Scientist: The target is a DUF6968 domain-containing protein from Phenylobacterium: MTIIAEQTLDLSFTSDKLAARLFAPEQKDEETWVCRFEIGAPINESLDAQGVSSLQALALALKSLSAALYSSELYRNGQLGAFGEFNGYLGIPAPGIFKDIAPFTF

The starting binder is an antibody Fv: VH: QITLKESGPTLVKPTQTLTLTCTFSGFSLTNVLIAVSWIRQPPGKALEWLALIFSFGLTFNNPSLKSRLTVTKDTSKNQVVLTMTNMDPVDTATYYCARMTLLFHFDYWGQGTLVTVSS VL: DIQMTQSPSSLSTSVGDRVTITCRASQGIGTSVAWYQQKPGKAPKLLIYEAVVRASGVASRFSGSGSGTDFTFTISSLQPEDVATYFCQQTDLLTGTFGQGTKLEIK

In silico complex, binder last:
Amino acid sequence: MTIIAEQTLDLSFTSDKLAARLFAPEQKDEETWVCRFEIGAPINESLDAQGVSSLQALALALKSLSAALYSSELYRNGQLGAFGEFNGYLGIPAPGIFKDIAPFTF
Amino acid sequence: QITLKESGPTLVKPTQTLTLTCTFSGFSLTNVLIAVSWIRQPPGKALEWLALIFSFGLTFNNPSLKSRLTVTKDTSKNQVVLTMTNMDPVDTATYYCARMTLLFHFDYWGQGTLVTVSS
Amino acid sequence: DIQMTQSPSSLSTSVGDRVTITCRASQGIGTSVAWYQQKPGKAPKLLIYEAVVRASGVASRFSGSGSGTDFTFTISSLQPEDVATYFCQQTDLLTGTFGQGTKLEIK
């Protein structure tokens, strides 16, 4: 599997980084495309998103990755950041509901 | 195989508190960023979302019912518990628990339990 | 709060007919819509999510389309086992508002 995008995220309690990775969409069968994301420690989550095209699978993978990050306990506790900042924005769009309950305005 | 099952009383008197338990298997609220939701359906009427709880304990309640609803979990038992206070005959419905995905739809549902509220 | 207005409320057609059910959201929700089938006395079953993605194991005669505020669910050729109530759900907010349902019957 080929990584096509990566975001390293900051943790408030360590200098280690959390990696969020997106992989190239792959065709599973004639009707289905799959796009994988992975989130490193300490979240340790991965998912194969499905769609009817490679682009849709990619879009749904990104949407699911965003939901996983913005709903995580680390984020809710203000312990997850991006670009050296803990200001609520993680470098990718958030689902609207999570912006309303974010620990910081962004 | 992912399954969910609702359990609790099927008959409740007006003003009493309803407690329902959702027992699930094939997934855990410790290792997956998912939620379990409670949804009800009065006989012959539309589905109404009640509440949800995430694996890390954050809850959201339907605003029209929020003061009556409490959702808790017991991760070690793979259970989620709904408590609904001050039951009324209009609360008669089939109550479901369901798993919510990261895209916020419900991919697995319990079979439902009919709760009747009458004197 | 997002309201989902579903139409028609009931529908009676023949086996083999094309069935179309619509759902309108009170605000733009992208493709954040799911469609469910509920047979009498049974729990709902997920058919379509994100407006267009067919859930695993769902027959190809079921499809969805739309974005923004207007969404359509289609059964390309109605089968006897498709007698059920169908309903949409917005999946943009966690509150998951449902449409009121469309009862589908066979003439």
């Amino acid at each position: 599997m080929t990584i096509i995008a990566e975001q390293t995220l900051d943790l408030s309690f360590t200098s280690d980084k959390l990696a969020a990775r997106l992989f190239a969409p792959e065709q599973k069968d004639e009707e289905t495309w799959v796009c994988r994301f992975e989130i490193g420690a300490p979240i340790n989550e991965s998912l194969d998103a499905q769609g009817v095209s490679s682009l849709q699978a990619l879009a749904l993978a990104l949407k699911s990755l965003s939901a996983a990050l913005y709903s995580s306990e680390l984020y809710r506790n203000g312990q997850l950041g991006a670009f050296g900042e803990f200001n609520g924005y993680l470098g990718i769009p958030a689902p609207g509901i999570f912006k309303d309950i974010a620990p910081f305005t962004f | 195989q992912i399954t969910l099952k609702e359990s609790g009383p099927t008959l409740v008197k007006p003003t009493q508190t309803l407690t329902l338990t959702c027992t699930f298997s094939g997934f855990s609220l410790t290792n997956v960023l998912i939620a379990v939701s409670w949804i009800r359906q009065p006989p012959g009427k539309a589905l109404e979302w009640l509440a949800l709880i995430f694996s890390f304990g954050l809850t959201f309640n339907n605003p029209s019912l929020k003061s009556r609803l409490t959702v808790t979990k017991d991760t070690s038992k793979n259970q989620v518990v709904l408590t609904m206070t001050n039951m009324d005959p209009v609360d008669t419905a089939t109550y479901y628990c369901a798993r919510m995905t990261l895209l916020f739809h419900f991919d697995y549902w319990g079979q439902g339990t009919l709760v009747t509220v009458s004197s | 709060d997002i309201q989902m207005t579903q139409s028609p409320s009931s529908l009676s057609t023949s086996v083999g007919d094309r069935v179309t059910i619509t759902c309108r959201a009170s605000q733009g929700i992208g493709t954040s819509v799911a469609w469910y089938q509920q047979k009498p006395g049974k729990a709902p079953k997920l058919l379509i999510y994100e407006a267009v993605v067919r859930a695993s194991g769902v027959a190809s005669r079921f499809s969805g389309s739309g974005s923004g505020t207007d969404f359509t669910f289609t059964i390309s050729s109605l089968q006897p086992e498709d007698v059920a109530t169908y309903f949409c759900q917005q999946t943009d907010l966690l509150t998951g508002t449902f449409g009121q349902g469309t009862k589908l019957e066979i003439k």

Where do they meet?

Colleague: Every structure and outcome here is predicted by a model, with no binding measurements behind it. Binder residues carry H: for the heavy chain or L: for the light, numbered sequentially along each chain rather than by an antibody scheme. Target residues have no prefix.

The site centres on a helical surface bearing Leu60, Lys63, Ser64, Ala67, Ala68 and Ser71, with Glu73 and Arg76 beyond. Strands contribute Phe37 and Glu45, and a loop offers Ile97, Phe98 and Lys99.

Scientist: What happens in the first round, with H:Phe60→Leu and L:Val53→Lys?

Colleague: The variant is expected to be a weaker binder, so the start remains the running best. H:Phe60 originally rests on Ile101, while L:Val53 grazes Gln56, Leu60 and their neighbours. Losing the ring or adding a charge could hurt, but the variant cannot be placed reliably enough to tell.

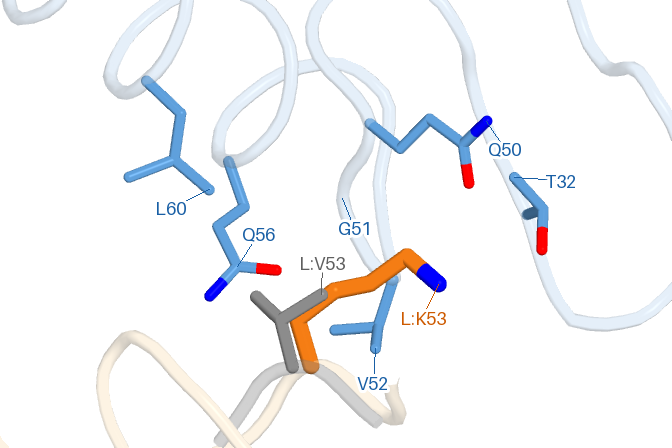
L:Val53→Lys near Gln50, Gly51, Gln56 and Leu60, with the old side chain gray, the new one orange and target residues blue. Only one of the repeated predictions is pictured each time, with dashes for its possible hydrogen bonds; the description keeps to bonds found in a majority of the models.

Scientist: And H:Val32→Tyr with L:Val53→Ala?

Colleague: This too is expected to be a weaker binder and is dropped. Both valines make only marginal contact, H:Val32 with Glu45. One side chain grows and the other shrinks, and without a dependable pose the cause stays open.

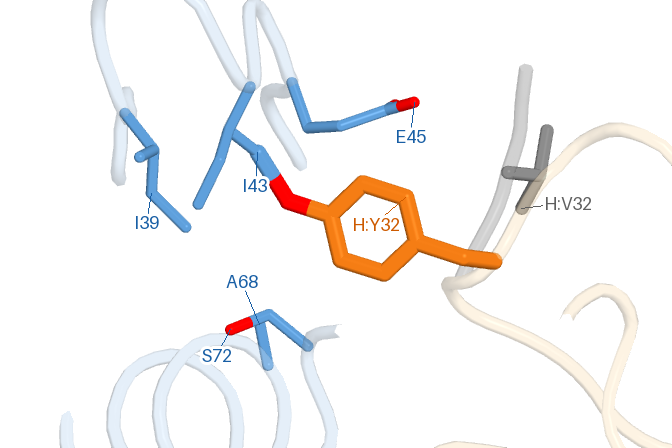
H:Val32→Tyr with Ile43, Glu45, Ala68 and Ser72.

Scientist: How about H:Phe54→Val and L:Glu50→Tyr?

Colleague: A much weaker binder is expected, and the start stands. There, H:Phe54 lies against Phe98, and L:Glu50 touches Leu60 and forms a salt bridge with Lys63. Giving up aromatic packing and a charge pair together is plausibly costly, though the new arrangement is uncertain.

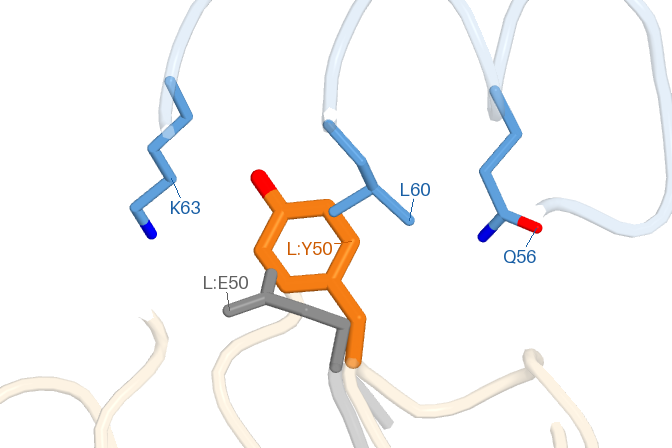
L:Glu50→Tyr beside Gln56, Leu60 and Lys63.

Scientist: What comes of H:Leu58→Glu with H:Leu103→Gln?

Colleague: It is expected to be a weaker binder, so neither is kept. H:Leu58 leans on Arg76 and H:Leu103 on Lys63. Those charged target residues have long hydrocarbon stems, which leucine may cover better than a polar replacement does. No trustworthy pose is available to check that.

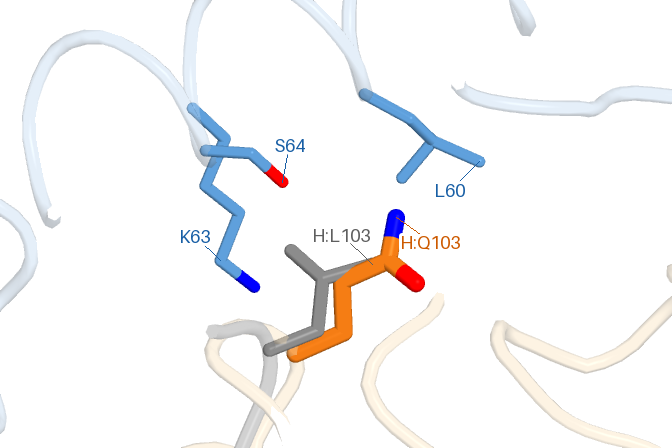
H:Leu103→Gln with Leu60, Lys63 and Ser64.

Scientist: What about H:Asn31→Ser and H:Phe54→Tyr?

Colleague: This variant is expected to be a much stronger binder and becomes the running best. H:Ser31 hydrogen-bonds to Glu45, which the asparagine only brushes. The ring at H:54, previously against Phe98, now meets Ser71, and H:Val32 gains contact with Ala68. A short hydroxyl donor suits a carboxylate, and tyrosine keeps the ring while adding a polar tip, but the credit cannot be divided.

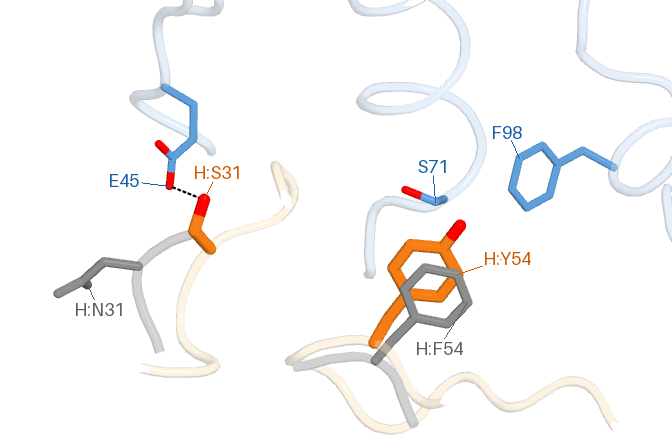
H:Phe54→Tyr and H:Asn31→Ser with Glu45, Ser71 and Phe98.

Scientist: From there, what do H:Ser31→Pro, H:Phe56→Asn and H:Phe60→Asp do?

Colleague: They are expected to make a much weaker binder and are discarded. Proline has no donor, and the hydrogen bond from H:31 to Glu45 goes. H:Asn56 scarcely reaches Glu73, where the ring had rested. H:Asp60 trades packing on Ile97 and Phe98 for a salt bridge with Arg76, while H:Val32 and H:Tyr54 lose contacts around Ser71. The new bridge and a backbone hydrogen bond from H:Leu33 to Glu45 apparently cannot compensate.

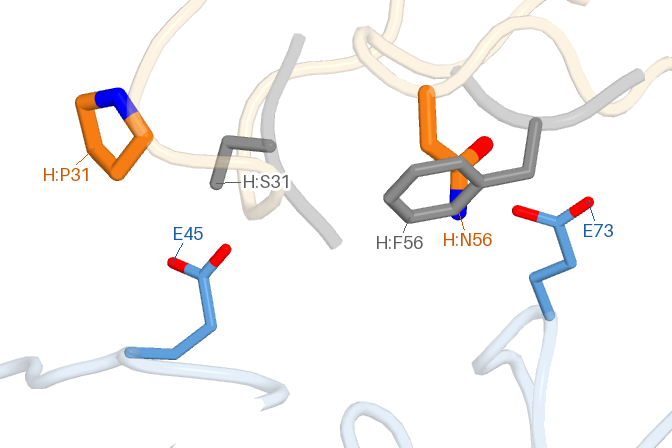
H:Phe56→Asn and H:Ser31→Pro with Glu73 and Glu45.

Scientist: And the round with L:Thr95→Pro and L:Gly96→Leu?

Colleague: The result is expected to be a stronger binder, and both substitutions carry forward. Neither old residue holds a steady target contact, nor does the proline, and L:Leu96 merely skims Ile97. Elsewhere, H:Leu102 gains Phe37, and H:Phe104 gains Ala67 and Ile97. Adding proline and removing glycine both restrict a backbone, so a firmer light-chain loop may be supporting the heavy-chain loop.

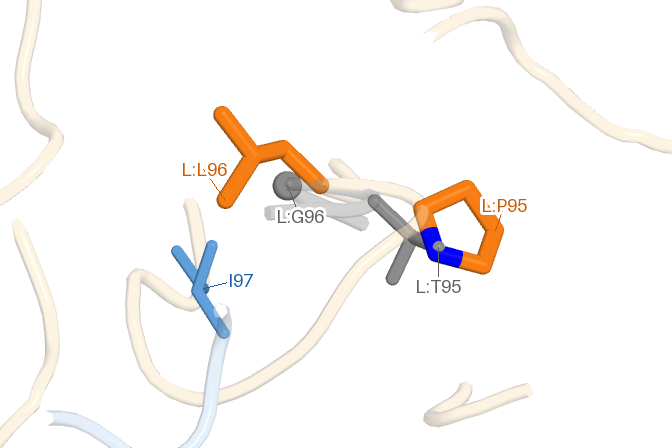
L:Gly96→Leu and L:Thr95→Pro with Ile97.

Scientist: How do H:Ser31→Tyr and H:Tyr54→Gln fare?

Colleague: That design is expected to be a much weaker binder, leaving the running best in place. H:Tyr31 lies against Glu45 without serine's hydrogen bond, and H:Gln54 hardly reaches Ser71 and Phe98, both covered by the tyrosine. H:Phe60 picks up Ile101, but H:Leu102 loses Phe37 and H:Phe104 loses Ala67. Together with the earlier valine, this suggests H:54 needs a ring, though it never changes alone.

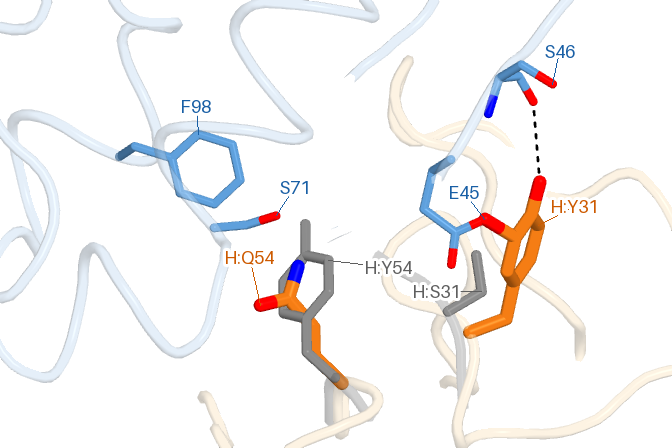
H:Tyr54→Gln and H:Ser31→Tyr with Glu45, Ser71 and Phe98.

Scientist: What of H:Phe56→Ser, L:Asp92→Glu and L:Leu94→Asp?

Colleague: A stronger binder is expected, making this the running best. Where phenylalanine simply rests on Glu73, H:Ser56 fits against Ser72 and Glu73, hydrogen-bonds to the backbone of Ser71, and bonds to Arg76 through its own backbone. The longer L:Glu92 forms a salt bridge with Lys63, replacing a backbone hydrogen bond with Ile97. L:Asp94 keeps leucine's contact with Ile97 and pairs with Lys99. Better polar matching may outweigh H:Phe104 losing Ala67, but no single substitution can claim the gain.

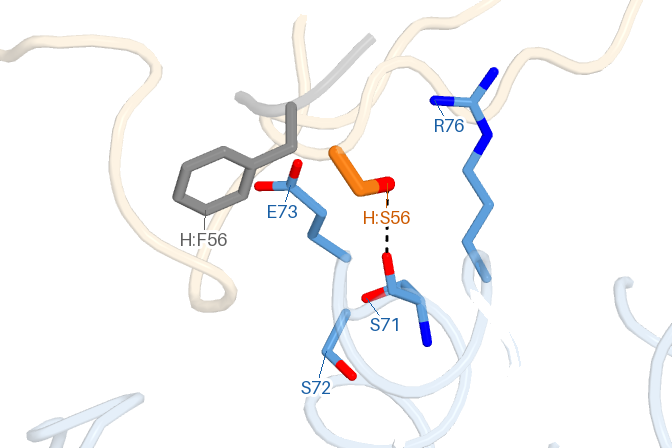
H:Phe56→Ser among Ser71, Ser72, Glu73 and Arg76.

Scientist: And H:Gly57→Asp with L:Asp94→Val?

Colleague: It is expected to be about as strong a binder, so the running best stays. Like glycine, H:Asp57 only grazes Arg76. L:Val94 retains Ile97 but gives up the Lys99 bridge, while H:Leu58 gains Phe98. That bridge may be dispensable, or its loss offset.

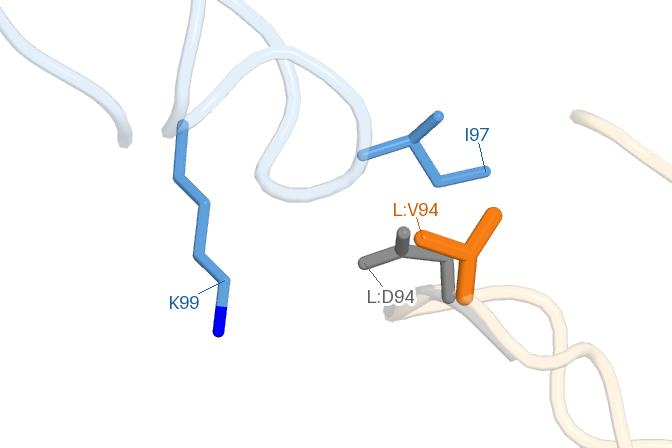
L:Asp94→Val beside Ile97 and Lys99.

Scientist: What follows from L:Glu50→Asp and L:Glu92→Gln?

Colleague: A comparable binder is expected, and neither is adopted. L:Asp50 keeps Leu60 and adds a hydrogen bond to Gln56, and H:Leu58 again gains Phe98. Neutral L:Gln92 loses the Lys63 bridge and makes only glancing contacts. Gains and losses could be cancelling.

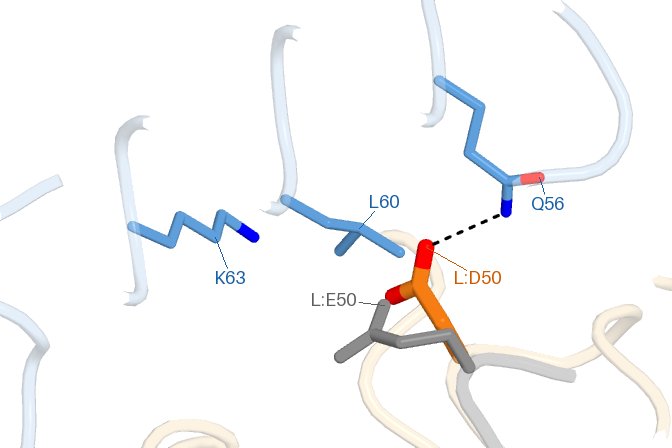
L:Glu50→Asp with Gln56, Leu60 and Lys63.

Scientist: How about H:Leu102→Ser and L:Val52→Tyr?

Colleague: Predicted strength is about the same, and the running best holds. H:Leu102 spans Phe37, Ser64, Ala67 and Ala68, whereas serine keeps only Ser64 and hydrogen-bonds to it. L:Tyr52 sits on the target's Val52, as valine does. The hydrogen bond and new packing elsewhere, including H:Leu33 on Leu47 and H:Phe104 on Lys63, may make up for the smaller side chain.

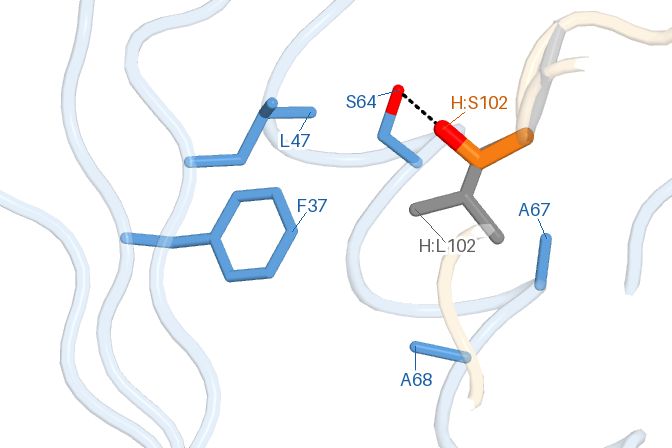
H:Leu102→Ser with Phe37, Leu47, Ser64, Ala67 and Ala68.

Scientist: What do H:Val32→Tyr and H:Leu102→Tyr give?

Colleague: That variant is expected to be a much weaker binder and is set aside. H:Tyr32 keeps valine's contacts, adding Glu73 and backbone hydrogen bonds to Glu45 and Ser71. H:Tyr102 retains Ser64 but leaves Phe37, Ala67 and Ala68 for Leu47, suggesting that the ring does not fit where leucine does. H:Tyr32 may share the blame despite its contacts, since it also appears in an earlier variant predicted to be weaker.

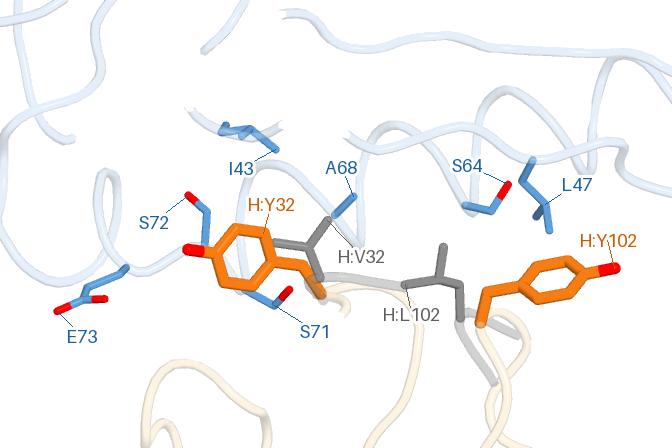
H:Val32→Tyr and H:Leu102→Tyr with Ile43, Leu47, Ser64, Ala68 and Ser71.

Scientist: And L:Val52→Thr with L:Leu93→Arg?

Colleague: This is expected to be a similarly strong binder and is not carried forward. Threonine, shaped like valine, stays on the target's Val52 and hydrogen-bonds to Gln56, while neighbouring binder residues gain contacts with Gln56 and Gln50. L:Arg93 loses leucine's hold on Gly96, and the L:Asp94 bridge to Lys99 disappears, perhaps evening things out.

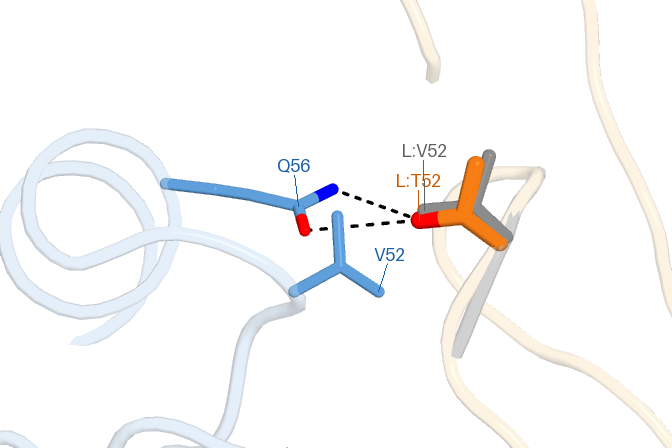
L:Val52→Thr beside the target's Val52 and Gln56.

Scientist: What happens with H:Gly57→Gln and L:Glu92→Asn?

Colleague: Little change in strength is expected, so the running best remains. H:Gln57 loses glycine's faint touch on Arg76, and L:Asn92 brushes Gly96 and Ile97 instead of pairing with Lys63. As with glutamine at L:92, losing the bridge seems to cost little, possibly because water competes for such charges.

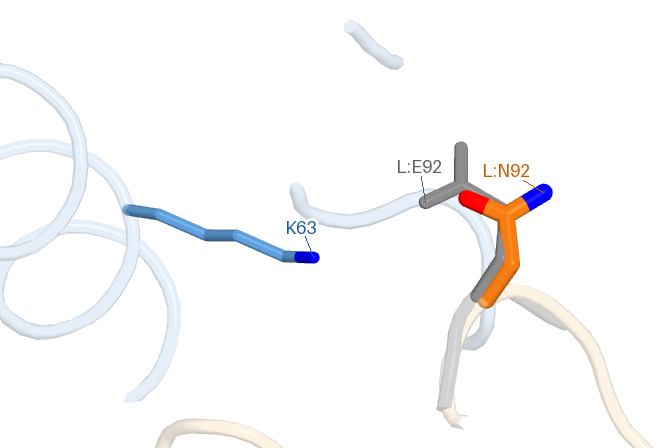
L:Glu92→Asn with Lys63.

Scientist: And H:Leu102→Phe with L:Arg54→Gly?

Colleague: The pair is expected to make a much weaker binder, and neither is kept. Like tyrosine, H:Phe102 touches Leu47 and Ser64 but abandons Phe37, Ala67 and Ala68. Serine loses those contacts too without an overall penalty, so bulk is the likelier problem here. Glycine also removes the salt bridge between L:Arg54 and Glu31, which may contribute.

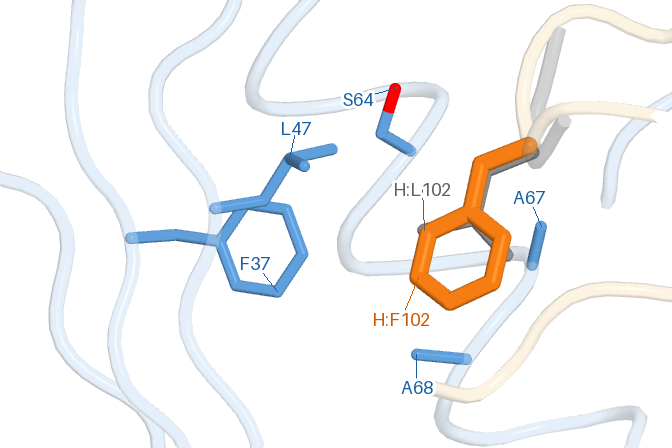
H:Leu102→Phe with Phe37, Leu47, Ser64, Ala67 and Ala68.

Scientist: Which design ranks highest overall?

Colleague: The one from round nine, which is expected to be a much stronger binder than the start. It carries H:Asn31→Ser, H:Phe54→Tyr, H:Phe56→Ser, L:Asp92→Glu, L:Leu94→Asp, L:Thr95→Pro and L:Gly96→Leu.

Its sequence is: VH: QITLKESGPTLVKPTQTLTLTCTFSGFSLTSVLIAVSWIRQPPGKALEWLALIYSSGLTFNNPSLKSRLTVTKDTSKNQVVLTMTNMDPVDTATYYCARMTLLFHFDYWGQGTLVTVSS VL: DIQMTQSPSSLSTSVGDRVTITCRASQGIGTSVAWYQQKPGKAPKLLIYEAVVRASGVASRFSGSGSGTDFTFTISSLQPEDVATYFCQQTELDPLTFGQGTKLEIK

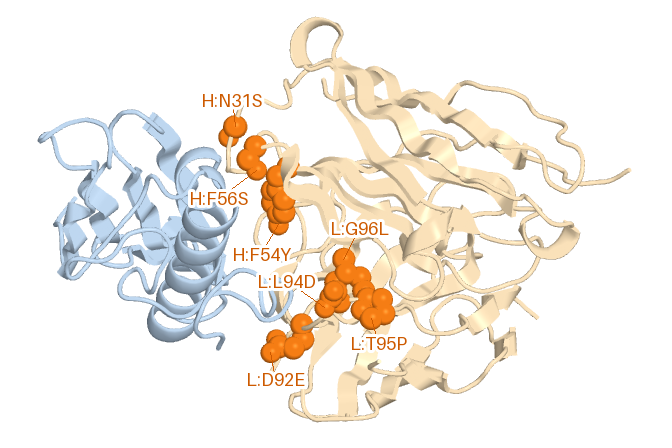
The whole final complex, with the target pale blue, the binder pale orange and side chains that differ from the start as orange spheres.

Scientist: So what does this target want from a binder?

Colleague: The substitutions come in groups, so preferences at single positions are inferences. The predictions favor a hydrophobic centre: H:Leu102 against Phe37, Ala67 and Ala68, H:Leu103 along Leu60 and Lys63, and H:Phe60 and H:Phe104 on Ile97 and Phe98. They also favor a ring at H:54, where tyrosine spans Ser71 and Phe98.

Around that centre, they favor small hydrogen-bonding side chains, with serine at H:31 for Glu45 and at H:56 for the backbone of Ser71, and they favor L:Pro95 with L:Leu96 as possible support. The acids at L:92 and L:94 match nearby lysines but appear replaceable, and L:52 and H:57 tolerate variety.

They argue against bulky rings at H:102 and perhaps H:32, proline or tyrosine at H:31, and trading the hydrophobic residues at H:60 or H:103 for polar ones. An acid at L:50 and the arginine at L:54 are also best retained.